User: The target is 4a-hydroxytetrahydrobiopterin dehydratase from Pseudomonadota, and the binder is a 63-residue minibinder.
Target sequence: MADLPPEGWQLQQKPLMLTRRFNFPGYAQTRKFLDDLAVLSERDGCYPDLNFGKTHVSVTIAAAGAELSAAESDFAAAANQLAGKIE
Starting binder sequence: MSEEEIFREIREYIEKGKIDEVYRLIEELERRIKEAKSDKERKELKEVLDFIKLALYYYFIRR

Backbone model:
Amino acid sequence: MADLPPEGWQLQQKPLMLTRRFNFPGYAQTRKFLDDLAVLSERDGCYPDLNFGKTHVSVTIAAAGAELSAAESDFAAAANQLAGKIE
Amino acid sequence: MSEEEIFREIREYIEKGKIDEVYRLIEELERRIKEAKSDKERKELKEVLDFIKLALYYYFIRR
């Protein structure tokens, strides 16, 4: 049975990656989320591609190997928790 | 000029590698922050400047 992506994330094939866009009320919240993600990245060793503006962050976690790892999926789920605490 | 348009234009400059233009914008923003006549204007300008510095940081560490 194939694993499902964390809630709100898109699983893309070719290339293999998880993507999600997070939206916030203003820049202060967007910046807080980016700071929290950086801390999570340093802890877990997962460094997603980030595309952000005043009120959004688009996060892309590309598979380091041929398959998405549990660590990569766990990072996506942890990012959801970080975003939830800001809104 | 709307704040979202400013943020979008700055990101486009950085993604296109127009880094000299971004540094000129930083200098102009720092000048305007010093000359700002209201706390609201100063706060808005500081947010734009913070965004530029953050976007440049991410641009360079991904290269």
Structures and binding effects alike come from a structure prediction model's scoring of the interface, not from measurement. Does the triple mutant Glu47Ile, Leu54Asp and Tyr58Leu, all in the binder's helix 3, impair binding to the target?

Advisor: Yes, binding is predicted to be badly impaired. In the starting design, Glu47 packs against the target's Tyr27, Leu54 against its Arg31 and Phe52, and Tyr58 against its Leu50 and Phe52. The mutant gets no reliable placement on the target. Putting a charge where oily Leu54 met Phe52 may contribute, but three replacements made together cannot be told apart. The starting design remains the running best.

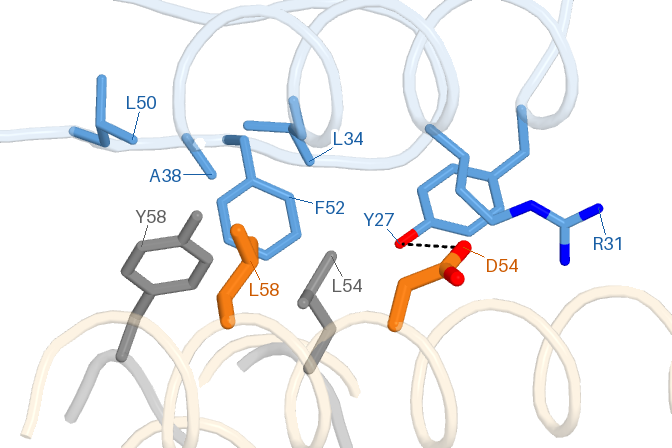
Close-up of Leu54Asp and Tyr58Leu, with old side chains gray, new ones orange and target residues blue, including Arg31, Leu50 and Phe52. Each close-up shows one of several predicted models, with close polar atoms joined by dashes; a bond that most other predictions lack is treated as absent in the text.

User: Choose one label for Glu3Asp, Phe7Val and Asp50Glu, made together on the starting design: beneficial, detrimental or neutral.

Advisor: Detrimental, and strongly so by prediction. In helix 1, Glu3 forms a salt bridge with the target's Lys54, and Phe7 packs on Tyr27 and Lys54. In helix 3, Asp50 hydrogen-bonds to Tyr27 and pairs with Arg31. None of these contacts can be counted on in the mutant, whose pose is unreliable. Two replacements keep their charge, while Phe7Val gives up an aromatic ring, a possible but unproven cause. The starting design stands.

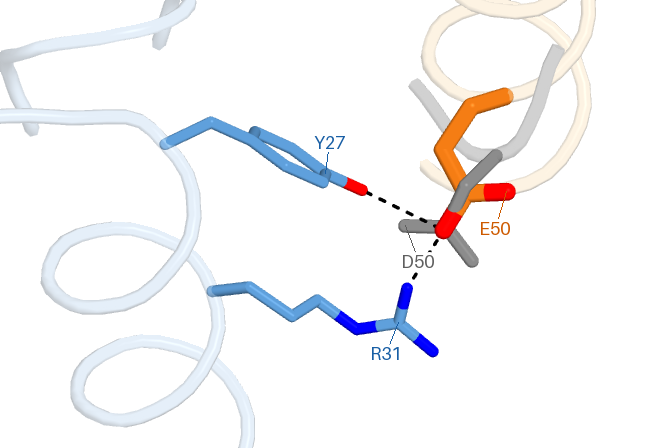
Close-up of Asp50Glu beside the target's Tyr27 and Arg31.

User: Would Phe7Asp, Phe51Ile and Leu54Ile together leave the binder binding any differently from the running best?

Advisor: Yes, far more weakly, according to the model. Phe7 packs on the target's Tyr27 and Lys54. Phe51, in helix 3, packs on Tyr27, Phe52 and Gly53, and its backbone hydrogen-bonds to Tyr27. Leu54 covers Arg31 and Phe52. The model cannot settle the mutant on this site. Losing two aromatic side chains probably hurts, though the share of each replacement is unknown. Nothing is carried forward.

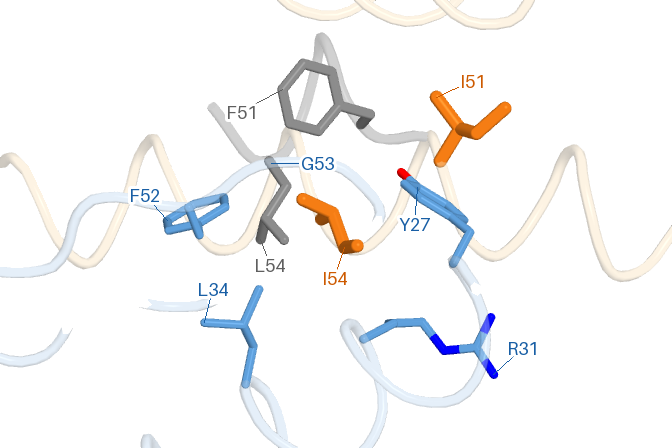
Close-up of Leu54Ile and Phe51Ile near the target's Tyr27, Arg31, Leu34, Phe52 and Gly53.

User: Does pairing Leu29Ile, in helix 2, with Arg62Ser, near the end of helix 3, reduce how well the binder holds onto the target?

Advisor: Yes, the predicted hold is greatly reduced. Leu29 has no steady contact with the target, whereas Arg62 packs on Asp49 and forms a salt bridge with it. Serine has no charge to offer Asp49, which may explain part of the loss. The mutant has no dependable pose, and Leu29Ile was not tested separately. The starting design is still the running best.

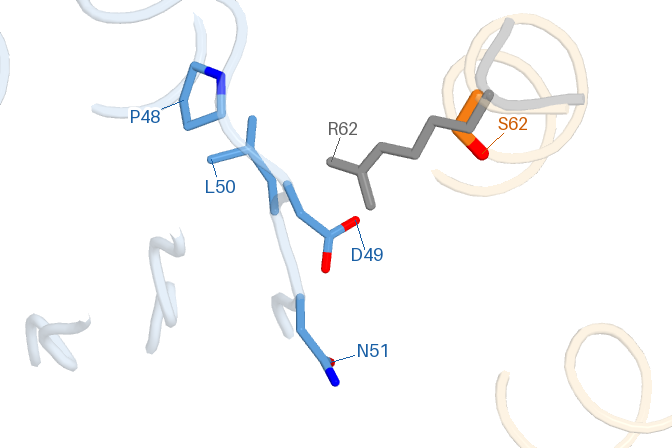
Close-up of Arg62Ser, laid onto the earlier design's pose, near the target's Pro48, Asp49, Leu50 and Asn51.

User: Does the double mutant Glu3Asp and Glu47Arg tend to improve or spoil binding?

Advisor: It is expected to spoil it, by a wide margin. Glu3 begins in a salt bridge with the target's Lys54, and Glu47 packs on Tyr27. Aspartate preserves the negative charge at position 3, but arginine reverses it at position 47, on a side of the target that also presents Arg31 and Lys54. Repulsion is therefore plausible, though the pair does not isolate it and the mutant's pose is too uncertain to show contacts. It is set aside.

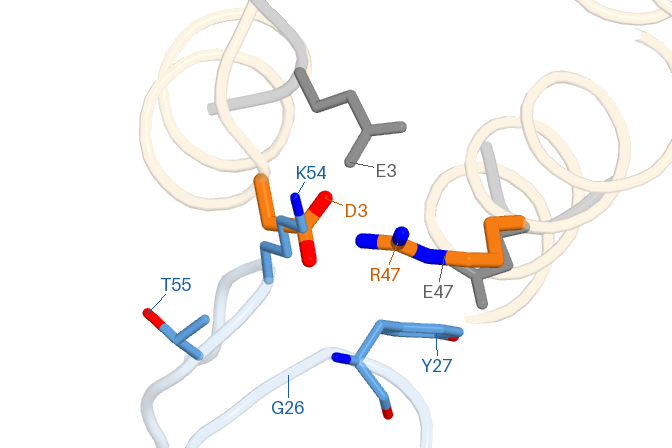
Close-up of Glu3Asp and Glu47Arg, laid onto the earlier design's pose, near the target's Gly26, Tyr27, Lys54 and Thr55.

User: With Leu54Ile alone, does the binder become less sticky toward the target?

Advisor: Yes, it is predicted to be less sticky. Leu54 packs on the target's Arg31 and Phe52; Ile54 keeps Arg31 but trades Phe52 for Leu34. Elsewhere, the binder's Ala55 now packs on Phe52, and its Tyr58 packs on Leu34 and hydrogen-bonds to that residue's backbone. The side chain is just as oily but differently shaped, so the lost Phe52 contact may matter. Given the contacts gained, the explanation is incomplete. The running best does not change.

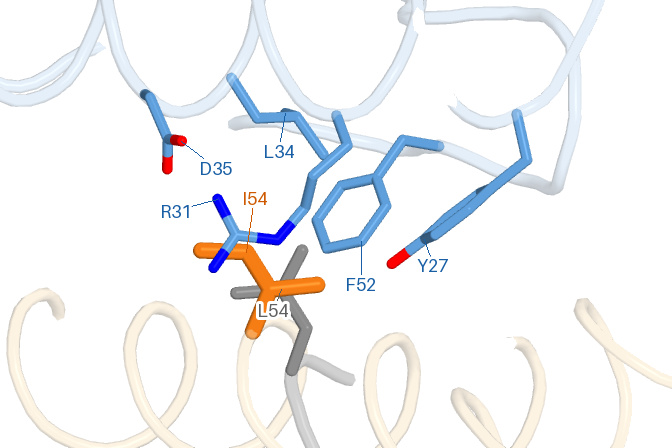
Close-up of Leu54Ile near the target's Tyr27, Arg31, Leu34, Asp35 and Phe52.

User: Does Glu4Thr, in helix 1, impair binding?

Advisor: Yes, the model predicts impaired binding. Glu4 only grazes the target's Lys54 and Thr55 in the starting design, and the mutant has no trustworthy pose to compare. Threonine is smaller and uncharged, so the loss of a negative charge beside Lys54 is a reasonable suspect. Glu4 stays.

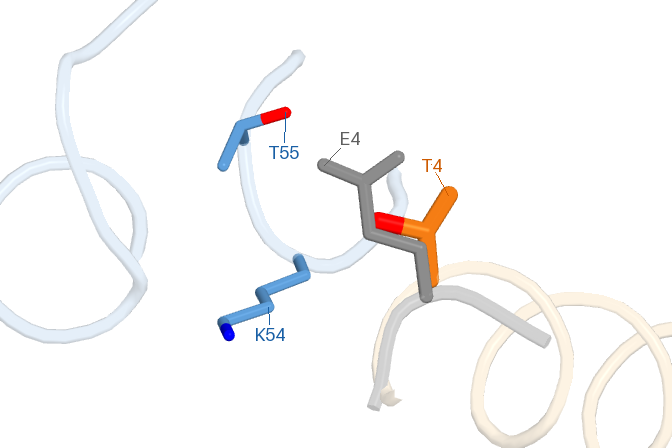
Close-up of Glu4Thr beside the target's Lys54 and Thr55.

User: Choose one label for Glu3Asp on its own: beneficial, detrimental or neutral.

Advisor: Beneficial, by prediction. Asp3 packs on the target's Lys54 and keeps the salt bridge, just as Glu3 did. Both side chains are negatively charged, which suits a lysine, but the contacts do not show why the shorter one does better. Glu3Asp is carried forward, and this mutant becomes the running best.

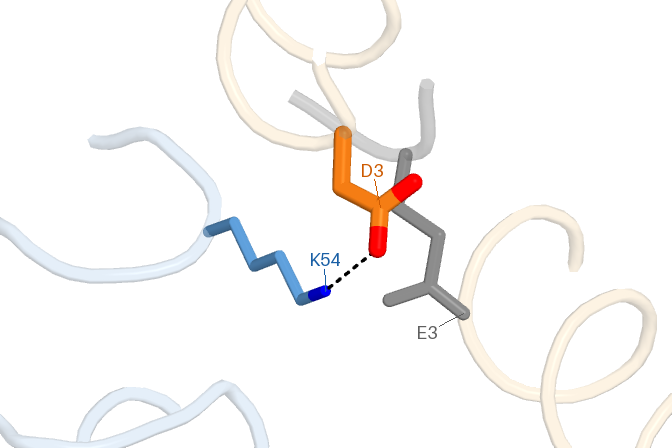
Close-up of Glu3Asp beside the target's Lys54.

User: Would adding Arg11Tyr, Ala55Ser and Arg62Ser to it leave the binder binding any differently from the running best?

Advisor: Yes, much more weakly in the model's view. In helix 1, the side chain of Arg11 hydrogen-bonds to the backbone of the target's Leu50, and Arg11 also hydrogen-bonds to Asn51. In helix 3, Ala55 lightly touches Phe52, and Arg62 lightly touches Asp49. The mutant loses a confident placement altogether. A polar serine facing Phe52 could be one cost, but the trio hides which replacement matters. All three are dropped.

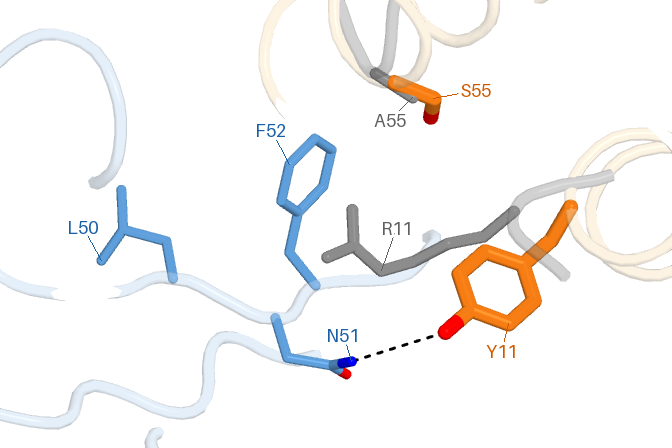
Close-up of Arg11Tyr and Ala55Ser near the target's Leu50, Asn51 and Phe52.

User: Does combining Arg11Tyr with Tyr13Trp and Leu54Val reduce how well the binder holds on?

Advisor: No, the hold is predicted to become much firmer. Tyr11 keeps the side-chain hydrogen bond to the backbone of the target's Leu50. It gives up the hydrogen bond to Asn51 but packs on Asn51 and Phe52. Val54 still packs on Arg31 and Phe52, as Leu54 did, while position 13 has no steady target contact before or after. An aromatic ring against Phe52 may well help, but credit cannot be divided among the three. All are carried forward into the new running best.

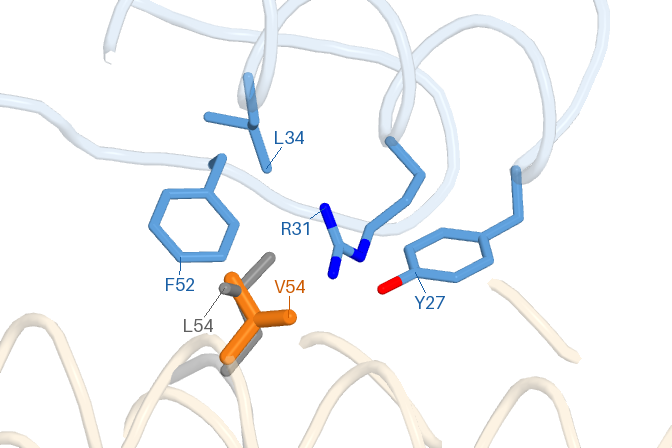
Close-up of Leu54Val near the target's Tyr27, Arg31, Leu34 and Phe52.

User: On that background, does Ala55Ser alone tend to improve or spoil binding?

Advisor: It is predicted to spoil it severely. Ala55 packs on the target's Phe52, and Ser55 merely brushes it. The two side chains are close in size, so serine's polarity beside an aromatic ring is the likelier problem. Ala55 is kept.

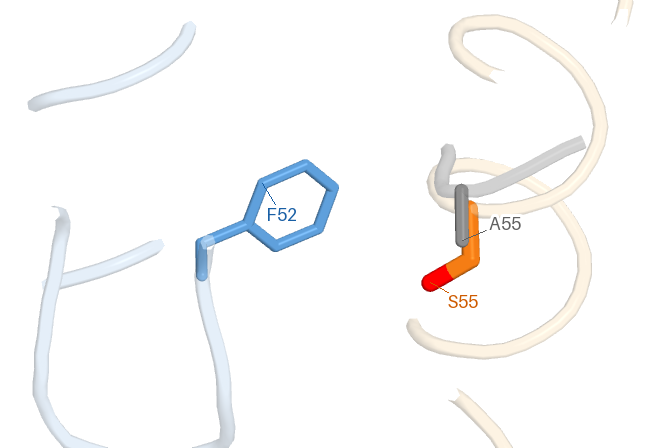
Close-up of Ala55Ser beside the target's Phe52.

User: If Arg32Met, in helix 2, accompanies Ala55Ser, does the binder become less sticky?

Advisor: Yes, less sticky by prediction, though the drop is smaller than for Ala55Ser alone. Ser55 again has only a loose touch on the target's Phe52 where Ala55 packed. Position 32 makes no steady target contact with either side chain, so the contacts do not explain the milder loss. Neither replacement is adopted.

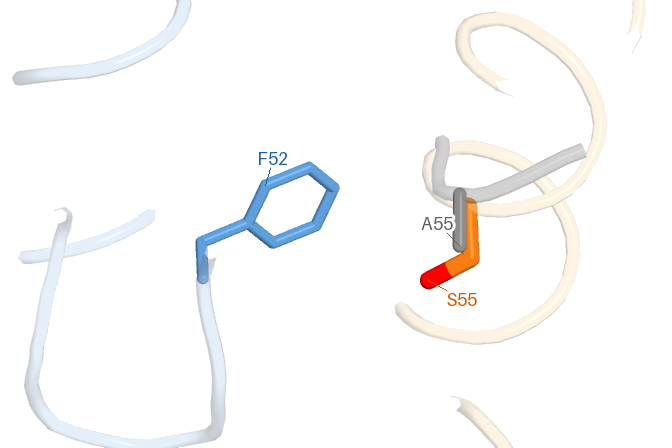
Close-up of Ala55Ser, from the mutant that also carries Arg32Met, beside the target's Phe52.

User: Does the double mutant Glu4Gly and Glu47Met impair binding?

Advisor: Yes, a large impairment is predicted. In the running best, Glu4 packs on the target's Thr55 and hydrogen-bonds to it; Gly4, with no side chain to reach out, has no steady contact. Met47 still packs on Tyr27, as Glu47 did. The missing Glu4 contacts are the visible difference, although Glu47Met may also contribute. The running best is unchanged.

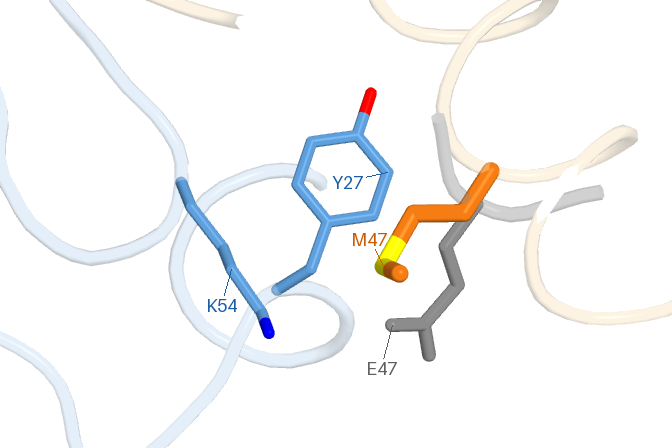
Close-up of Glu47Met near the target's Tyr27 and Lys54.

User: Choose one label for Ala55Trp: beneficial, detrimental or neutral.

Advisor: Detrimental, with a large predicted loss. Ala55 is a small side chain packed on the target's Phe52. Tryptophan is aromatic but very much bigger, and the model finds no convincing pose for the mutant. Crowding is the natural inference. Alanine remains.

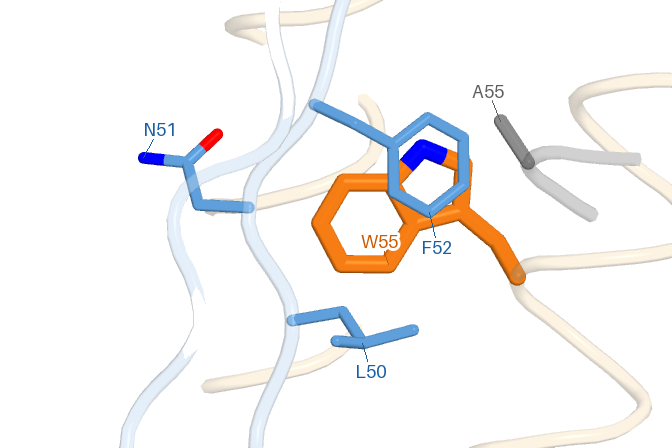
Close-up of Ala55Trp near the target's Leu50, Asn51 and Phe52.

User: Would Asp3Gln with Phe51Trp leave the binder binding any differently from the running best?

Advisor: Yes, far more weakly, the predictions say. Asp3 has its salt bridge with the target's Lys54, which uncharged glutamine cannot replace. Phe51 packs on Tyr27, Phe52 and Gly53, with its backbone hydrogen-bonded to Tyr27, and tryptophan is bulkier. Either change could be harmful, but they come together and the mutant's pose is not reliable. Both are rejected.

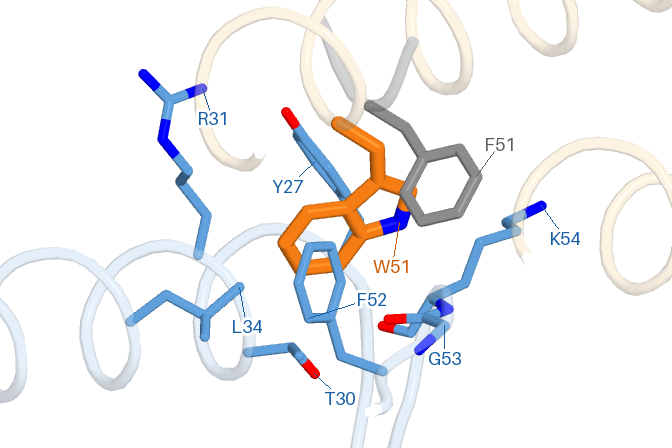
Close-up of Phe51Trp near the target's Tyr27, Arg31, Leu34, Phe52 and Gly53.

User: Does joining Arg8Asp, in helix 1, to Arg63Gln, in the loop at the chain's end, reduce the binder's hold?

Advisor: No, the hold is predicted to become firmer. Arg8 has no steady target contact, while Asp8 lightly touches the target's Gly53 and His56. Position 63 has no steady contact before or after. So slight a touch is a thin explanation for the gain, and the two replacements are not separated. Both are carried forward, giving a new running best.

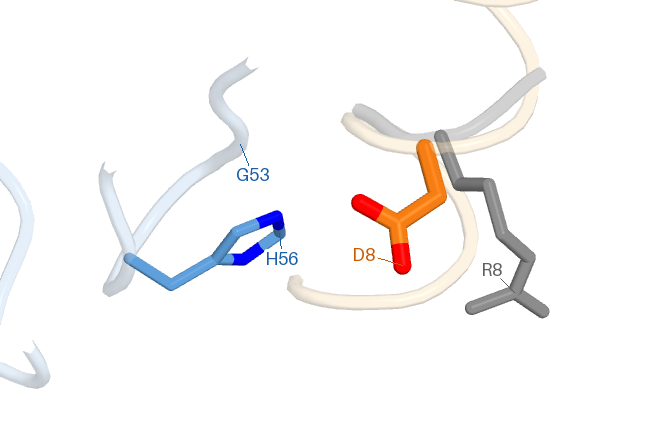
Close-up of Arg8Asp near the target's Gly53 and His56.

User: Does the double mutant Glu4Ala and Tyr11Phe tend to improve or spoil binding?

Advisor: The model expects it to spoil binding badly. Ala4 loses the packing and hydrogen bond that Glu4 makes with the target's Thr55. Phe11 still packs on Phe52 but loses Asn51 and the hydrogen bond to the backbone of Leu50, as expected for a side chain without a hydroxyl. Asp3 also loses its contacts with Lys54, and Ala55 its packing on Phe52. The blame cannot be split, and neither replacement is kept.

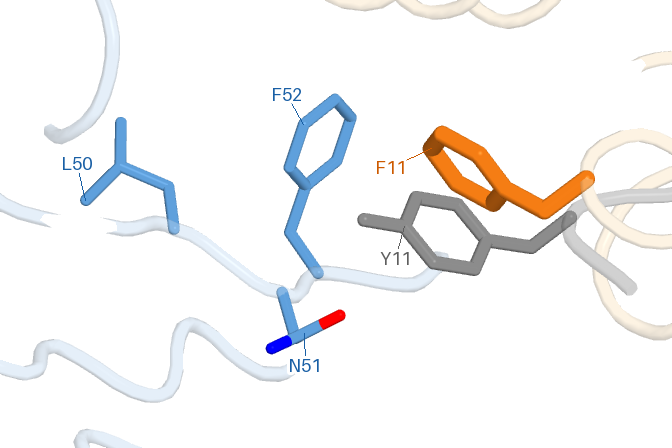
Close-up of Tyr11Phe near the target's Leu50, Asn51 and Phe52.

User: With Glu4Ala, Glu47Trp and Asp50Thr together, does the binder become less sticky?

Advisor: Yes, much less sticky by prediction. Glu4 contacts the target's Thr55, Glu47 packs on Tyr27, and Asp50 both hydrogen-bonds to Tyr27 and forms a salt bridge with Arg31. Threonine cannot supply the charge for that salt bridge, a likely part of the loss. The mutant has no secure pose, and the three effects remain tangled. The running best holds.

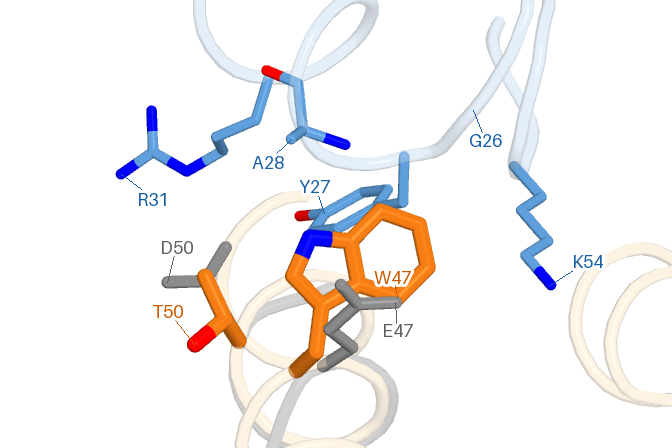
Close-up of Glu47Trp and Asp50Thr, laid onto the earlier design's pose, near the target's Tyr27, Arg31 and Lys54.

User: Does Asp39Lys, in helix 3, impair binding?

Advisor: No; binding is predicted to be left essentially intact. Neither Asp39 nor Lys39 makes a steady target contact, so even a reversed charge seems to have little to act on. The replacement is not carried forward.

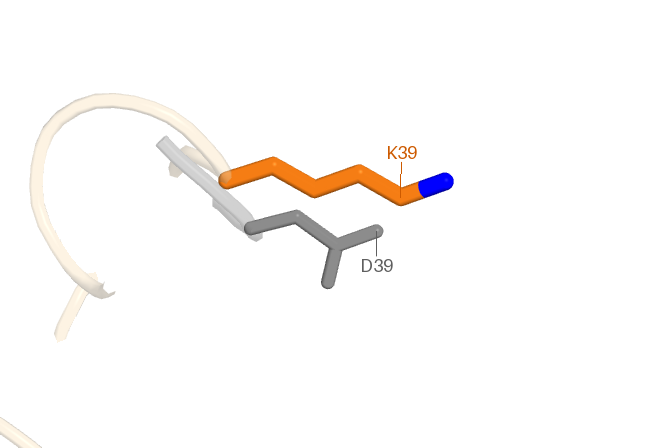
Close-up of Asp39Lys, with no target residue close enough to be drawn.

User: Which design is the overall best, and what does it carry?

Advisor: It is the mutant that gained Arg8Asp and Arg63Gln. Relative to the starting design it carries Glu3Asp, Arg8Asp, Arg11Tyr, Tyr13Trp, Leu54Val and Arg63Gln. It is predicted to bind far better than the start, with a confidently modelled interface. Whether it binds in reality is unknown.
Final binder sequence: MSDEEIFDEIYEWIEKGKIDEVYRLIEELERRIKEAKSDKERKELKEVLDFIKVALYYYFIRQ

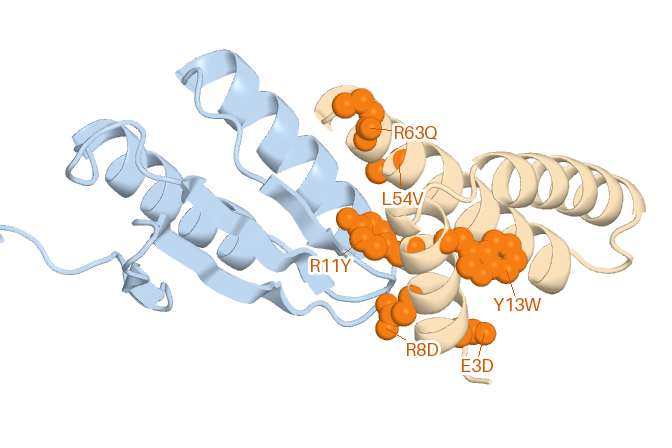
The whole final complex, with the target pale blue, the binder pale orange and the side chains that differ from the start shown as orange spheres.

User: What does this target want from a binder?

Advisor: The predictions favor two binder helices, 1 and 3, that match charge at the edges and pack snugly around the target's Phe52.

On helix 1, position 3 should be negative to pair with the target's Lys54, and aspartate is the better choice when tested alone. Glutamate suits position 4, near Lys54 and Thr55: threonine alone does worse, and alanine and glycine appear only in losing combinations. Phe7 packs on Tyr27 and Lys54, and is best left aromatic as far as grouped replacements can show. Tyrosine at position 11 offers both a ring for Phe52 and a hydrogen bond to the backbone of Leu50; phenylalanine keeps only the ring.

On helix 3, Asp50 serves Tyr27 and Arg31, while Phe51 packs on Tyr27, Phe52 and Gly53. Position 54 wants an oily side chain that stays on Phe52: valine does so within a winning trio, isoleucine alone does not. Position 55 has the clearest rule, to stay small and nonpolar, since serine and tryptophan each fail alone. Glu47 and Tyr58 also make contacts worth keeping, though their replacements were tested only in groups.

What to avoid is removing or reversing negative charge near Lys54 and Arg31, and placing polar or oversized side chains at position 55. Positions without target contact, such as 39, may tolerate change, but contacts alone do not predict every result.